Side-chain changes in a nanobody against triosephosphate isomerase

This site on triosephosphate isomerase poses an awkward chemical problem. Its loops and helix ends are rich in glycine and alanine, so much of the exposed surface is main chain, interspersed with charged residues and a few leucines. A binder has to cover these small residues closely while compensating polar groups for the water they lose.

The target sequence is: MTLSSTTPRPLIAGNWKMNGLSVALDEARAVAAALEAKPPAARVAIFPPATLLHRLSQAVEGAHLLTGGQDCHGKSSGAHTGDVSAEMVADAGGSLVICGHSERRTDHGETSAQVAGKAEAAAAAGLEPIVCVGETLETREAGQAVSFVVSQVRDSLPTSLAGKAFSVAYEPLWAIGTGRTASVDNIVEMHAAIRAELVSRFCEQGRTVLILYGGSVKPENAREILAAPEVGGALVGGASLKAKDFLAIIQAL

The starting nanobody is: QLQLVETGGGLVKPGGSLRLSCVVSGFTLSLFWMAWVRQAPGKELEWVSSIRQSGRRTHYEDSVKGRFTISTDNAKNTLYLQMSSLKPEDTAVYYCARDQNPRNYIDYWGQGTQVTVSS

A model of the two together, with the target as the first chain:
């Protein structure tokens, strides 16, 4: 008998991005208090900036709320001024880490090979990496969205993840931070293609890896998106910054 | 491959002491929340204690506070539960576990070790 399933529960992940001064801890405390009063069906996690991760983890210690890092370096230590390692994320109280977020791929030139190295480092440290993939609008309009995203999954997930916990987040680049979102049909199509690649690479494990949707999830669309086939949760951006909005998304499960 | 292996259970008289051990492989235990959970005959699982050594944080269930001490030996990657002033009510199978946040998100379990407290 176990207190938890071997199959991961759905995951609602709040990516704060480059937001969060000390006062933002009040939003995290409000989320934690509400989840304590009404324990969620899903795992719930907040990903603050690295400067806040330790304080946020302390503030929600013992609650139905996890924390994680927005990024980690592929090395465990060394002359990498400004970076944090996966071990540092764990030491700060994080359980998860986002790898290869679209903003990092776009703004910092992260390649799928670098993302694979980050995911490998995160898993080796005992963290659950959330590996992000997604296509540009141009790629989708050219009819190449599925082939492009499948190639990112292939290239961003090292074989060393076999037997270790990880998730994949689908973030169509044209839907991130824009208020636009993919249609449910497009989400289902892409998540099914990602599932097929996960099963091809990881066999039985690939059948249960969570595939999160990360395009402009909001309170008003969360129920429809989260009910869709192959949607194992959400990677929420701006709607995760205020407890009221984030709780509405969690409760839509 | 992650593994949690408990030892140290046994039969002890009321008022006695035992030390449970859990050898961990596959991750550095001091960086994560580790827990002891127990199940008495015919009862539901009951969380006992949690530790995250790197943060120097510990938590105890009220009925064991002051009698049980959770600790780690980082060099041996081993979790301990030192139990003192044992009572018949402490009779249970004791499980070592990894927890993503105390009491809420156990993701790995050991096989358990039996502790019996009786005259």
């Amino acid at each position: 008998m176990t207190l938890s399933s071997t199959t991961p529960r759905p995951l609602i992940a709040g990516n704060w991005k480059m937001n969060g001064l000390s006062v933002a801890l009040d939003e995290a405390r409000a989320v934690a208090a509400a989840l304590e009063a009404k324990p969620p069906a899903a795992r719930v996690a907040i990903f603050p900036p690295a400067t806040l991760l330790h304080r946020l983890s302390q503030a929600v210690e013992g609650a139905h709320l996890l924390t994680g890092g927005q990024d980690c370096h592929g090395k465990s230590s060394g002359a990498h001024t400004g970076d944090v390692s996966a071990e540092m994320v764990a030491d700060a109280g994080g359980s998860l880490v986002i790898c290869g977020h679209s903003e990092r791929r776009t703004d910092h030139g992260e390649t799928s090979a670098q993302v694979a190295g980050k995911a490998e480092a995160a898993a080796a440290a005992g963290l659950e990496p959330i590996v992000c993939v997604g296509e540009t609008l141009e790629t989708r309009e050219a009819g190449q969205a599925v082939s492009f995203v499948v190639s990112q999954v292939r290239d961003s997930l090292p074989t060393s993840l076999a037997g270790k916990a990880f998730s994949v987040a689908y973030e169509p680049l044209w839907a991130i931070g824009t208020g636009r979102t993919a249609s449910v049909d497009n989400i289902v199509e892409m998540h099914a293609a990602i599932r097929a690649e996960l099963v091809s690479r990881f066999c039985e494990q690939g059948r249960t890896v969570l595939i999160l949707y990360g395009g402009s999830v909001k309170p008003e669309n969360a129920r429809e998106i989260l009910a869709a086939p192959e949607v194992g949760g959400a990677l929420v951006g701006g709607a995760s910054l205020k407890a009221k909005d984030f709780l509405a998304i969690i409760q839509a499960l | 491959q992650l593994q949690l292996v408990e030892t140290g259970g046994g039969l002890v008289k009321p008022g006695g002491s035992l030390r449970l051990s859990c050898v961990v492989s596959g991750f550095t235990l001091s960086l994560f929340w580790m827990a002891w959970v127990r199940q008495a005959p015919g009862k539901e699982l009951e969380w006992v204690s949690s530790i995250r050594q790197s943060g120097r944080r510990t938590h105890y269930e009220d009925s064991v506070k002051g009698r049980f001490t959770i600790s780690t030996d980082n060099a041996k990657n081993t979790l301990y539960l030192q139990m003192s002033s044992l009572k018949p009510e402490d009779t249970a199978v004791y499980y070592c576990a990894r927890d993503q946040n105390p009491r809420n998100y156990i993701d790995y379990w050991g096989q358990g070790t039996q502790v019996t407290v009786s005259s």

Both the structures and the effect of each mutation on binding are computed, not measured. Numbering is sequential along each chain and follows no antibody scheme. Each mutant is built on, and compared with, the best design so far, called the template, and all mutations are in the binder.

1. Predicted binding after p.Gln100Ile, p.Pro102Thr and p.Tyr105Trp, all in CDR3, deteriorates. Ile100 still lies against target Leu66 but lacks the glutamine's packing and main-chain hydrogen bond with target Ser95, and Thr102 only grazes target Gly62. Trp105 reaches target Arg9 but gives up the tyrosine's bond to the backbone of target His64. Binder His59 and Asn104 also lose hydrogen bonds, and the cost cannot be assigned to any one mutation.

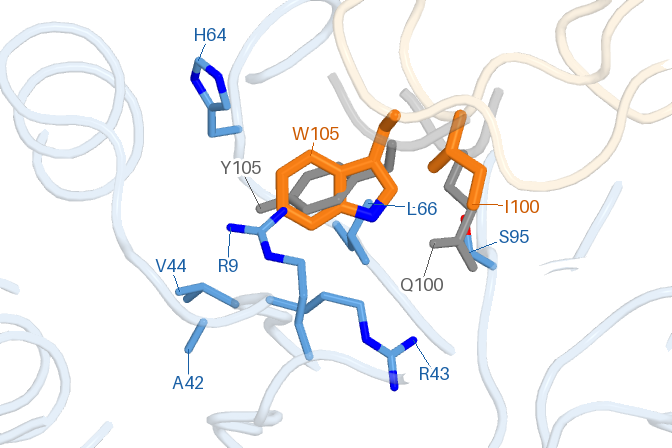
The p.Tyr105Trp and p.Gln100Ile sites with target Arg9, Arg43, His64, Leu66 and Ser95, showing old side chains in gray, new ones in orange and target residues in blue. In every panel, a dashed line is a polar contact in that particular model; the text goes by what most predictions agree on, which may be fewer bonds.

2. Consider p.Asn101Gly in CDR3, which worsens predicted binding. The asparagine hydrogen-bonds to the backbone of target Val60, Gly62, Ala63 and Leu65, whereas glycine merely brushes target Leu66. An amide both donates and accepts hydrogen bonds, which suits an exposed loop, so its removal probably takes away an anchor.

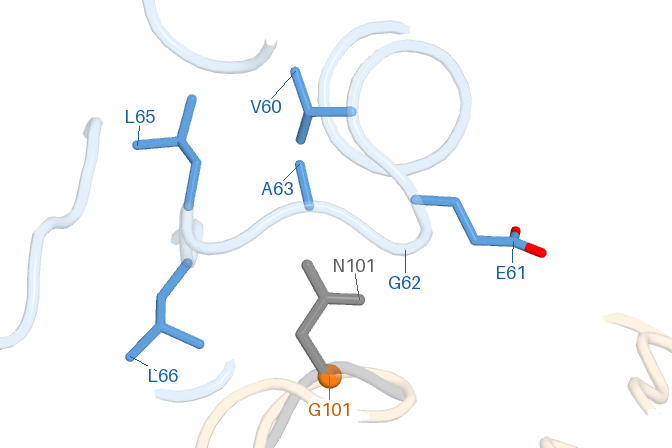
The p.Asn101Gly site with target Val60, Glu61, Gly62, Ala63, Leu65 and Leu66.

3. Computationally, the binder carrying p.Arg98Lys binds favorably compared with the template. At the base of CDR3, lysine keeps the hydrogen bond to the backbone of target Gly126 and adds packing there. Binder Gln100 trades its bond to target Ser95 for bonds to target Arg43 and Glu128, while binder Tyr108 gains one to the backbone of target Ala165. The slimmer cation may let its neighbours settle better. This mutant becomes the template.

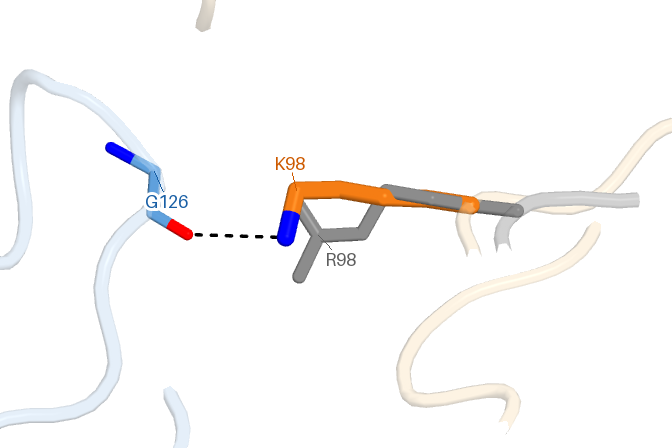
The p.Arg98Lys site with target Gly126.

4. What p.Pro102Asn does, basically, is reduce predicted binding sharply. The CDR3 proline rests on target Gly62, but the mutant cannot be placed reliably on the target, so there are no trustworthy new contacts to explain the loss.

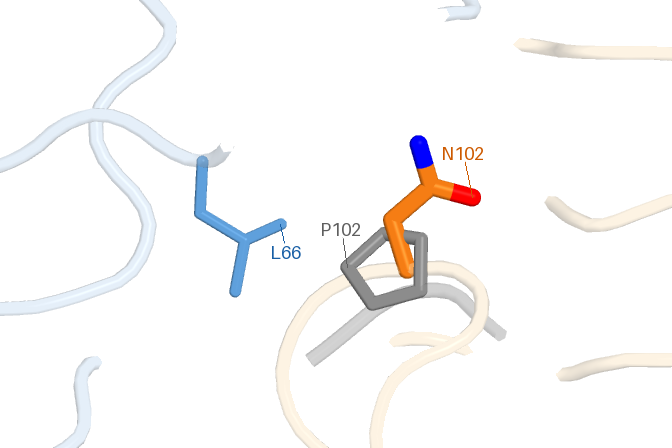
The p.Pro102Asn site with target Leu66, the old binder superposed on the new pose.

5. With p.Thr28Pro, the binder is expected to bind about as tightly. This CDR1 threonine has no stable partner, whereas proline sits against target Ala125, and binder Phe27 now packs against target Gly126. The extra nonpolar contact is apparently too modest to matter, and the template is unchanged.

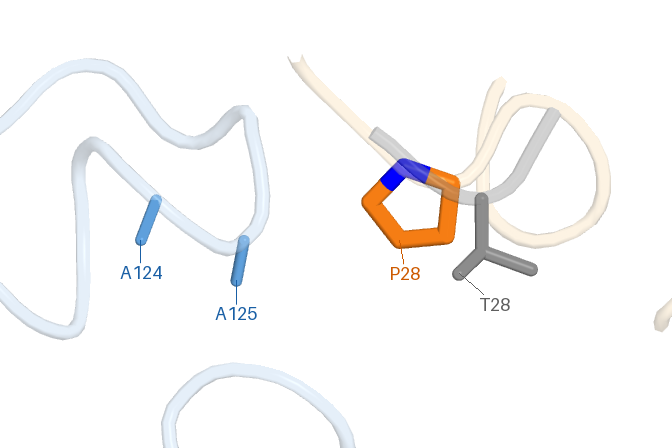
The p.Thr28Pro site with target Ala124 and Ala125.

6. Predicted binding after p.Tyr105Leu deteriorates severely. The CDR3 tyrosine spreads across target Arg9, Arg43, His64 and Leu66 and hydrogen-bonds to the His64 backbone, while leucine retains only Leu66. A broad aromatic face probably suits these arginine and histidine side chains in a way that a short, branched chain cannot. Recovering the bond from binder Gln100 to target Ser95 does not compensate.

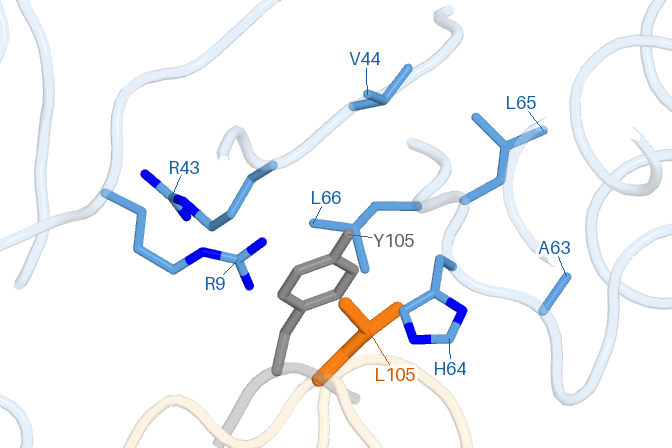
The p.Tyr105Leu site with target Arg9, Arg43, His64 and Leu66.

7. Consider p.Gly26Val, p.Arg52Lys and p.Pro102Leu, which together greatly worsen modelled binding. Contacts at binder positions 26 and 102 hardly change. In CDR2, however, Arg52 bonds to the backbone of target Ala90 and Asp91, whereas lysine only skims target Gly93. The pose shifts, and binder Ser54, His59 and Asn104 lose hydrogen bonds. Losing the guanidinium, which can bridge neighbouring carbonyls, is a plausible cause, although this mutant does not isolate it.

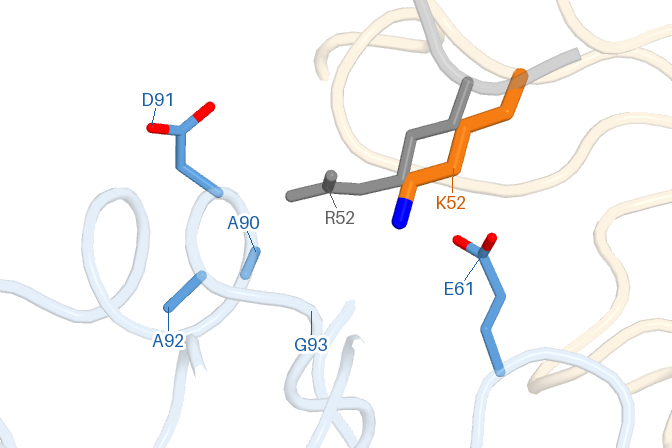
The p.Arg52Lys site with target Glu61, Ala90, Asp91 and Gly93.

8. Computationally, the binder carrying p.Arg52Tyr binds unfavorably compared with the template. Tyrosine keeps the bonds to the backbone of target Ala90 and Asp91 and adds one to Gly93, while binder Asn101 stops packing against target Glu61. The carbonyls at this helix end may prefer a positive charge to a neutral hydroxyl, even a well-placed one.

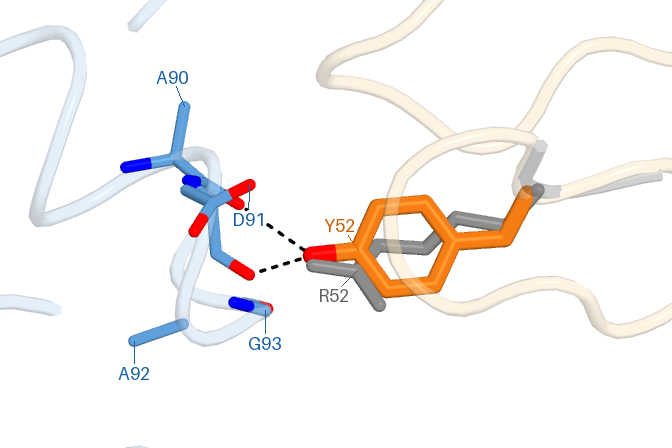
The p.Arg52Tyr site with target Ala90, Asp91, Ala92 and Gly93.

9. What p.Phe27Tyr does is reduce predicted binding. Either CDR1 ring makes only glancing contact around target Ala125 and Gly126, so the local contacts explain little. Binder Arg52 loses its bond to the backbone of target Ala90, which suggests that the added hydroxyl acts indirectly, perhaps through the seating of the loops.

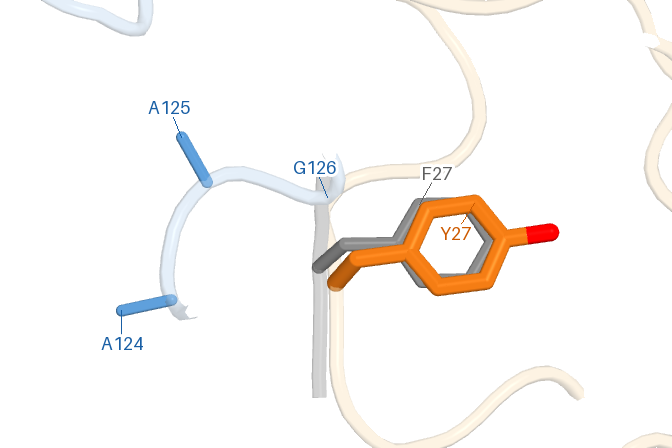
The p.Phe27Tyr site with target Ala124, Ala125 and Gly126.

10. With p.Pro102Ala, the binder is expected to bind more tightly. Alanine has less contact with target Gly62 than proline does, and binder Asn104 loses its bonds to that target loop. In exchange, binder Gln100 regains its main-chain bond to target Ser95, and binder Tyr105 gains a bond to target His64. This trade does not obviously explain the gain, though CDR3 may relax without the proline ring. The mutation is carried forward.

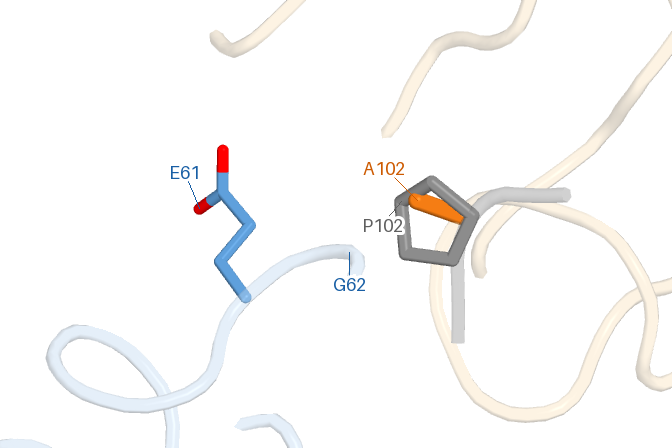
The p.Pro102Ala site with target Glu61 and Gly62.

11. Modelled binding after p.Phe32Arg, p.Ser54Thr and p.Arg57Ser deteriorates drastically. In the template, Phe32 of CDR1 covers target Ala90, Ala125, Gly126 and Leu127. In CDR2, Ser54 bonds to target Asp91 and Arg57 forms a salt bridge with target Glu61. The mutant has no dependable binding geometry. Putting a charge on a nonpolar patch and removing an ion pair could both hurt, but the effects cannot be separated.

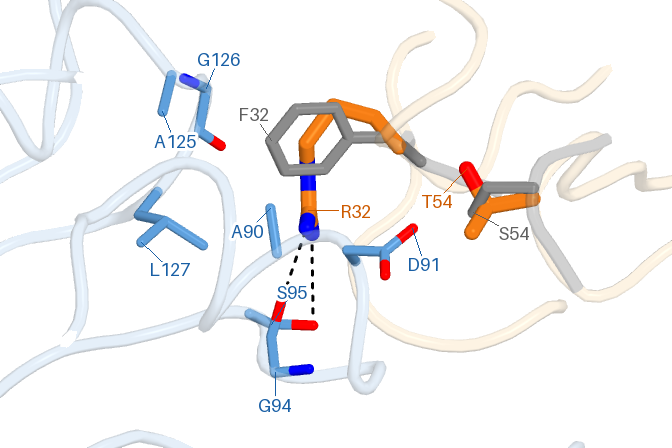
The p.Phe32Arg and p.Ser54Thr sites with target Ala90, Asp91, Ala125, Gly126 and Leu127.

12. Consider p.Thr28Pro, p.Gly55Ser and p.Ala102Phe, which together improve predicted binding. Pro28 again meets target Ala125, Ser55 in CDR2 has no lasting contact, and Phe102 lies on target Gly62, where the lack of a side chain may let a ring approach closely. Binder Asn104 recovers its bonds to the target backbone, and binder Trp33 replaces His59 in bonding to target Glu61, although binder Ser54 and Tyr105 lose bonds. Phe102 is a tempting explanation but is not tested alone. All three mutations enter the template.

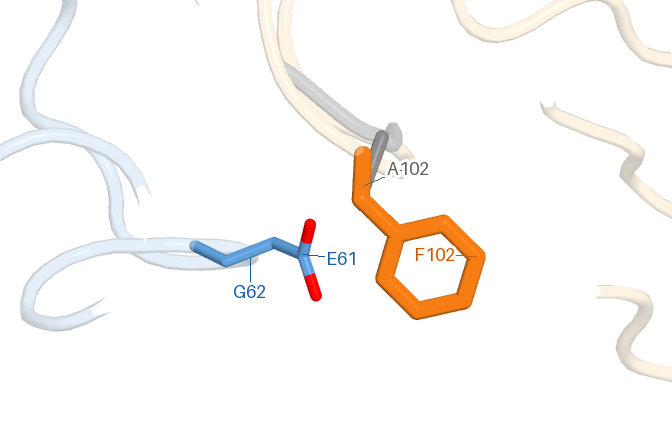
The p.Ala102Phe site with target Glu61 and Gly62.

13. Computationally, the binder carrying p.Pro28Ile binds comparably to the template. Isoleucine keeps the contact with target Ala125, reaches target Glu87 and, having the amide hydrogen that proline lacks, can pair its backbone with that of Ala125. The backbone of binder Gly26 also bonds to target Lys164. These peripheral gains may do little more than replace water, and proline stays.

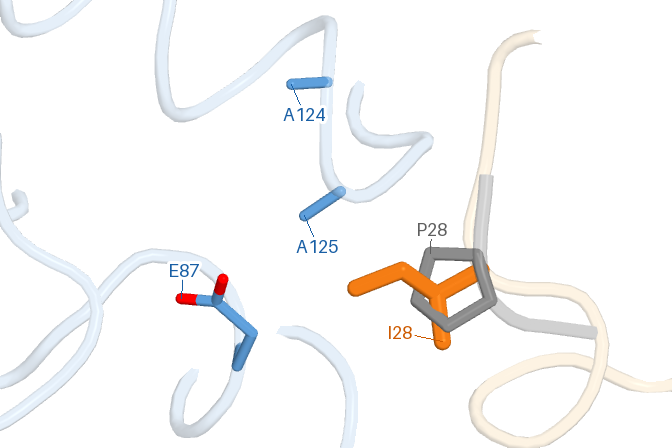
The p.Pro28Ile site with target Glu87, Ala124 and Ala125.

14. What p.Phe27Met, p.Pro28Thr and p.Phe102Ile do together is reduce computed binding. CDR1 loses the packing of Phe27 against target Gly126 and of Pro28 against target Ala125. Ile102 touches target Glu61 as well as Gly62, but binder Asn104 loses its bond to Gly62, and the bond to Glu61 passes from binder Trp33 back to His59. Either loop could be responsible.

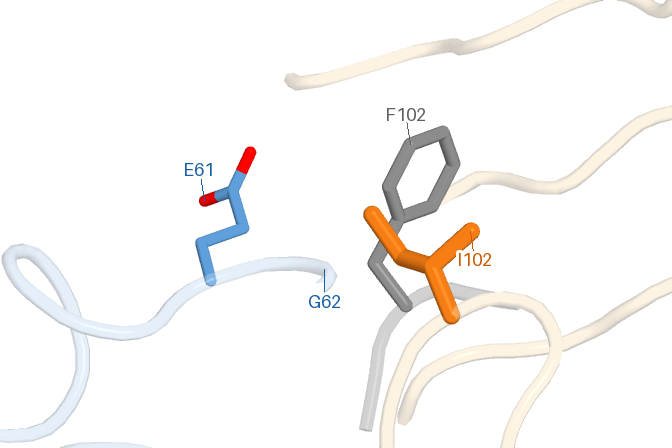
The p.Phe102Ile site with target Glu61 and Gly62.

15. With p.Tyr105Phe, the binder is expected to bind about as tightly. In this template the tyrosine lies against target Arg9 and Arg43 without a hydrogen bond to the target, and phenylalanine keeps those contacts while adding target His64 and Leu66. Set beside the leucine mutant, this suggests that the ring matters more than the hydroxyl. The template keeps tyrosine.

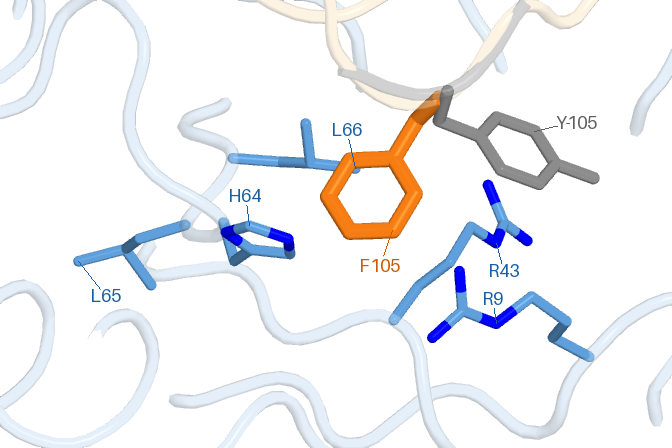
The p.Tyr105Phe site with target Arg9, Arg43, His64 and Leu66.

16. Predicted binding after p.Thr58Arg remains comparable. Neither side chain at this CDR2 position engages the target consistently, so the added charge presumably finds no partner. The mutation is not retained.

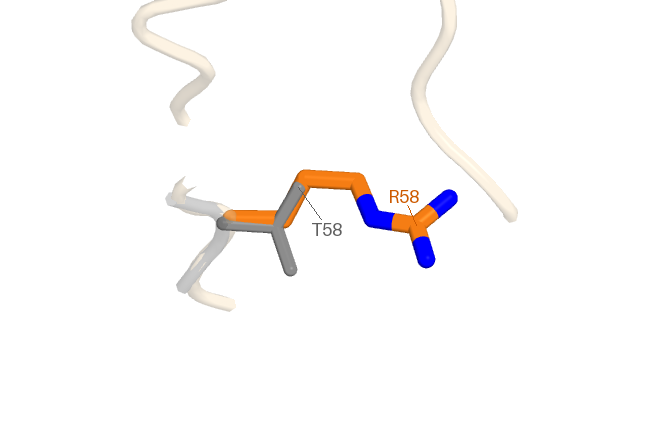
The p.Thr58Arg site, with no target residue near enough to draw.

17. Consider p.Pro28Ile, p.Lys98Arg and p.Asn104Tyr, which together make predicted binding much worse. Ile28 makes no stable contact here, and Arg98 keeps the bond to target Gly126 but loses the lysine's packing. In CDR3, Tyr104 reaches target Glu36 but replaces the asparagine's hydrogen bonds to target Gly62, Ala63 and His64 with packing alone. Binder Phe27, Trp33 and Gln100 also lose contacts. Mutant 3 suggests that arginine contributes to the loss, while the tyrosine's share is unknown.

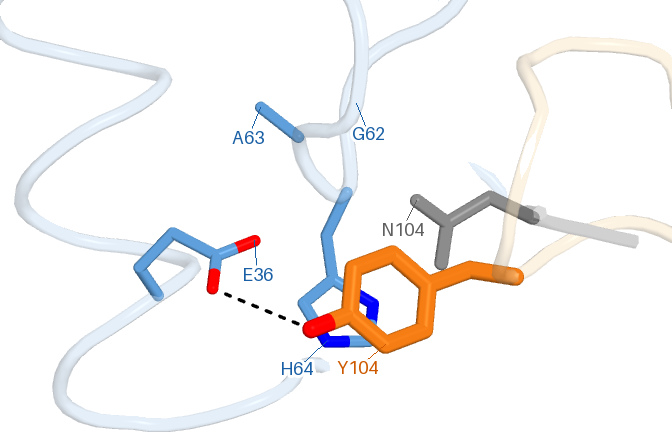
The p.Asn104Tyr site with target Glu36, Gly62, Ala63 and His64.

The best design overall is mutant 12, which differs from the start by p.Thr28Pro, p.Gly55Ser, p.Arg98Lys and p.Pro102Phe. It is predicted to bind far better than the starting nanobody, and its interface is modelled with confidence.

Its sequence is: QLQLVETGGGLVKPGGSLRLSCVVSGFPLSLFWMAWVRQAPGKELEWVSSIRQSSRRTHYEDSVKGRFTISTDNAKNTLYLQMSSLKPEDTAVYYCAKDQNFRNYIDYWGQGTQVTVSS

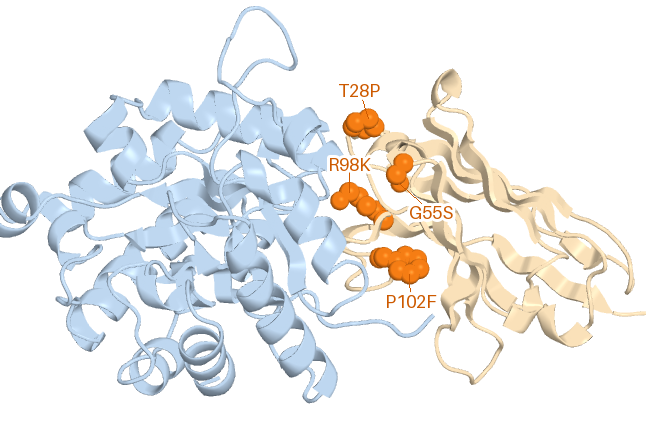
The whole final complex, with the target in pale blue, the binder in pale orange and side chains that differ from the start as orange spheres.

The predictions favor a binder that satisfies this target's exposed backbone. That means Asn101 against the target loop from Val60 to Leu65, Arg52 at the helix end bearing target Ala90 and Asp91, and lysine in preference to arginine at binder position 98, beside target Gly126. They also favor tyrosine or phenylalanine at binder position 105, against target Arg9 and Arg43. The binder's nonpolar Phe32, salt-bridging Arg57 and hydrogen-bonding Asn104 look worth keeping, although each is changed only alongside other mutations.

At binder position 102, the predictions prefer alanine to proline, accept phenylalanine in the best combination and strongly disfavor asparagine. Positions 28 and 58 appear tolerant. The other changes to avoid, on this computed evidence, are glycine at 101, leucine at 105 and tyrosine at 27 or 52. An extra contact does not by itself improve predicted binding, and matching the chemistry of the target's backbone appears to count for more.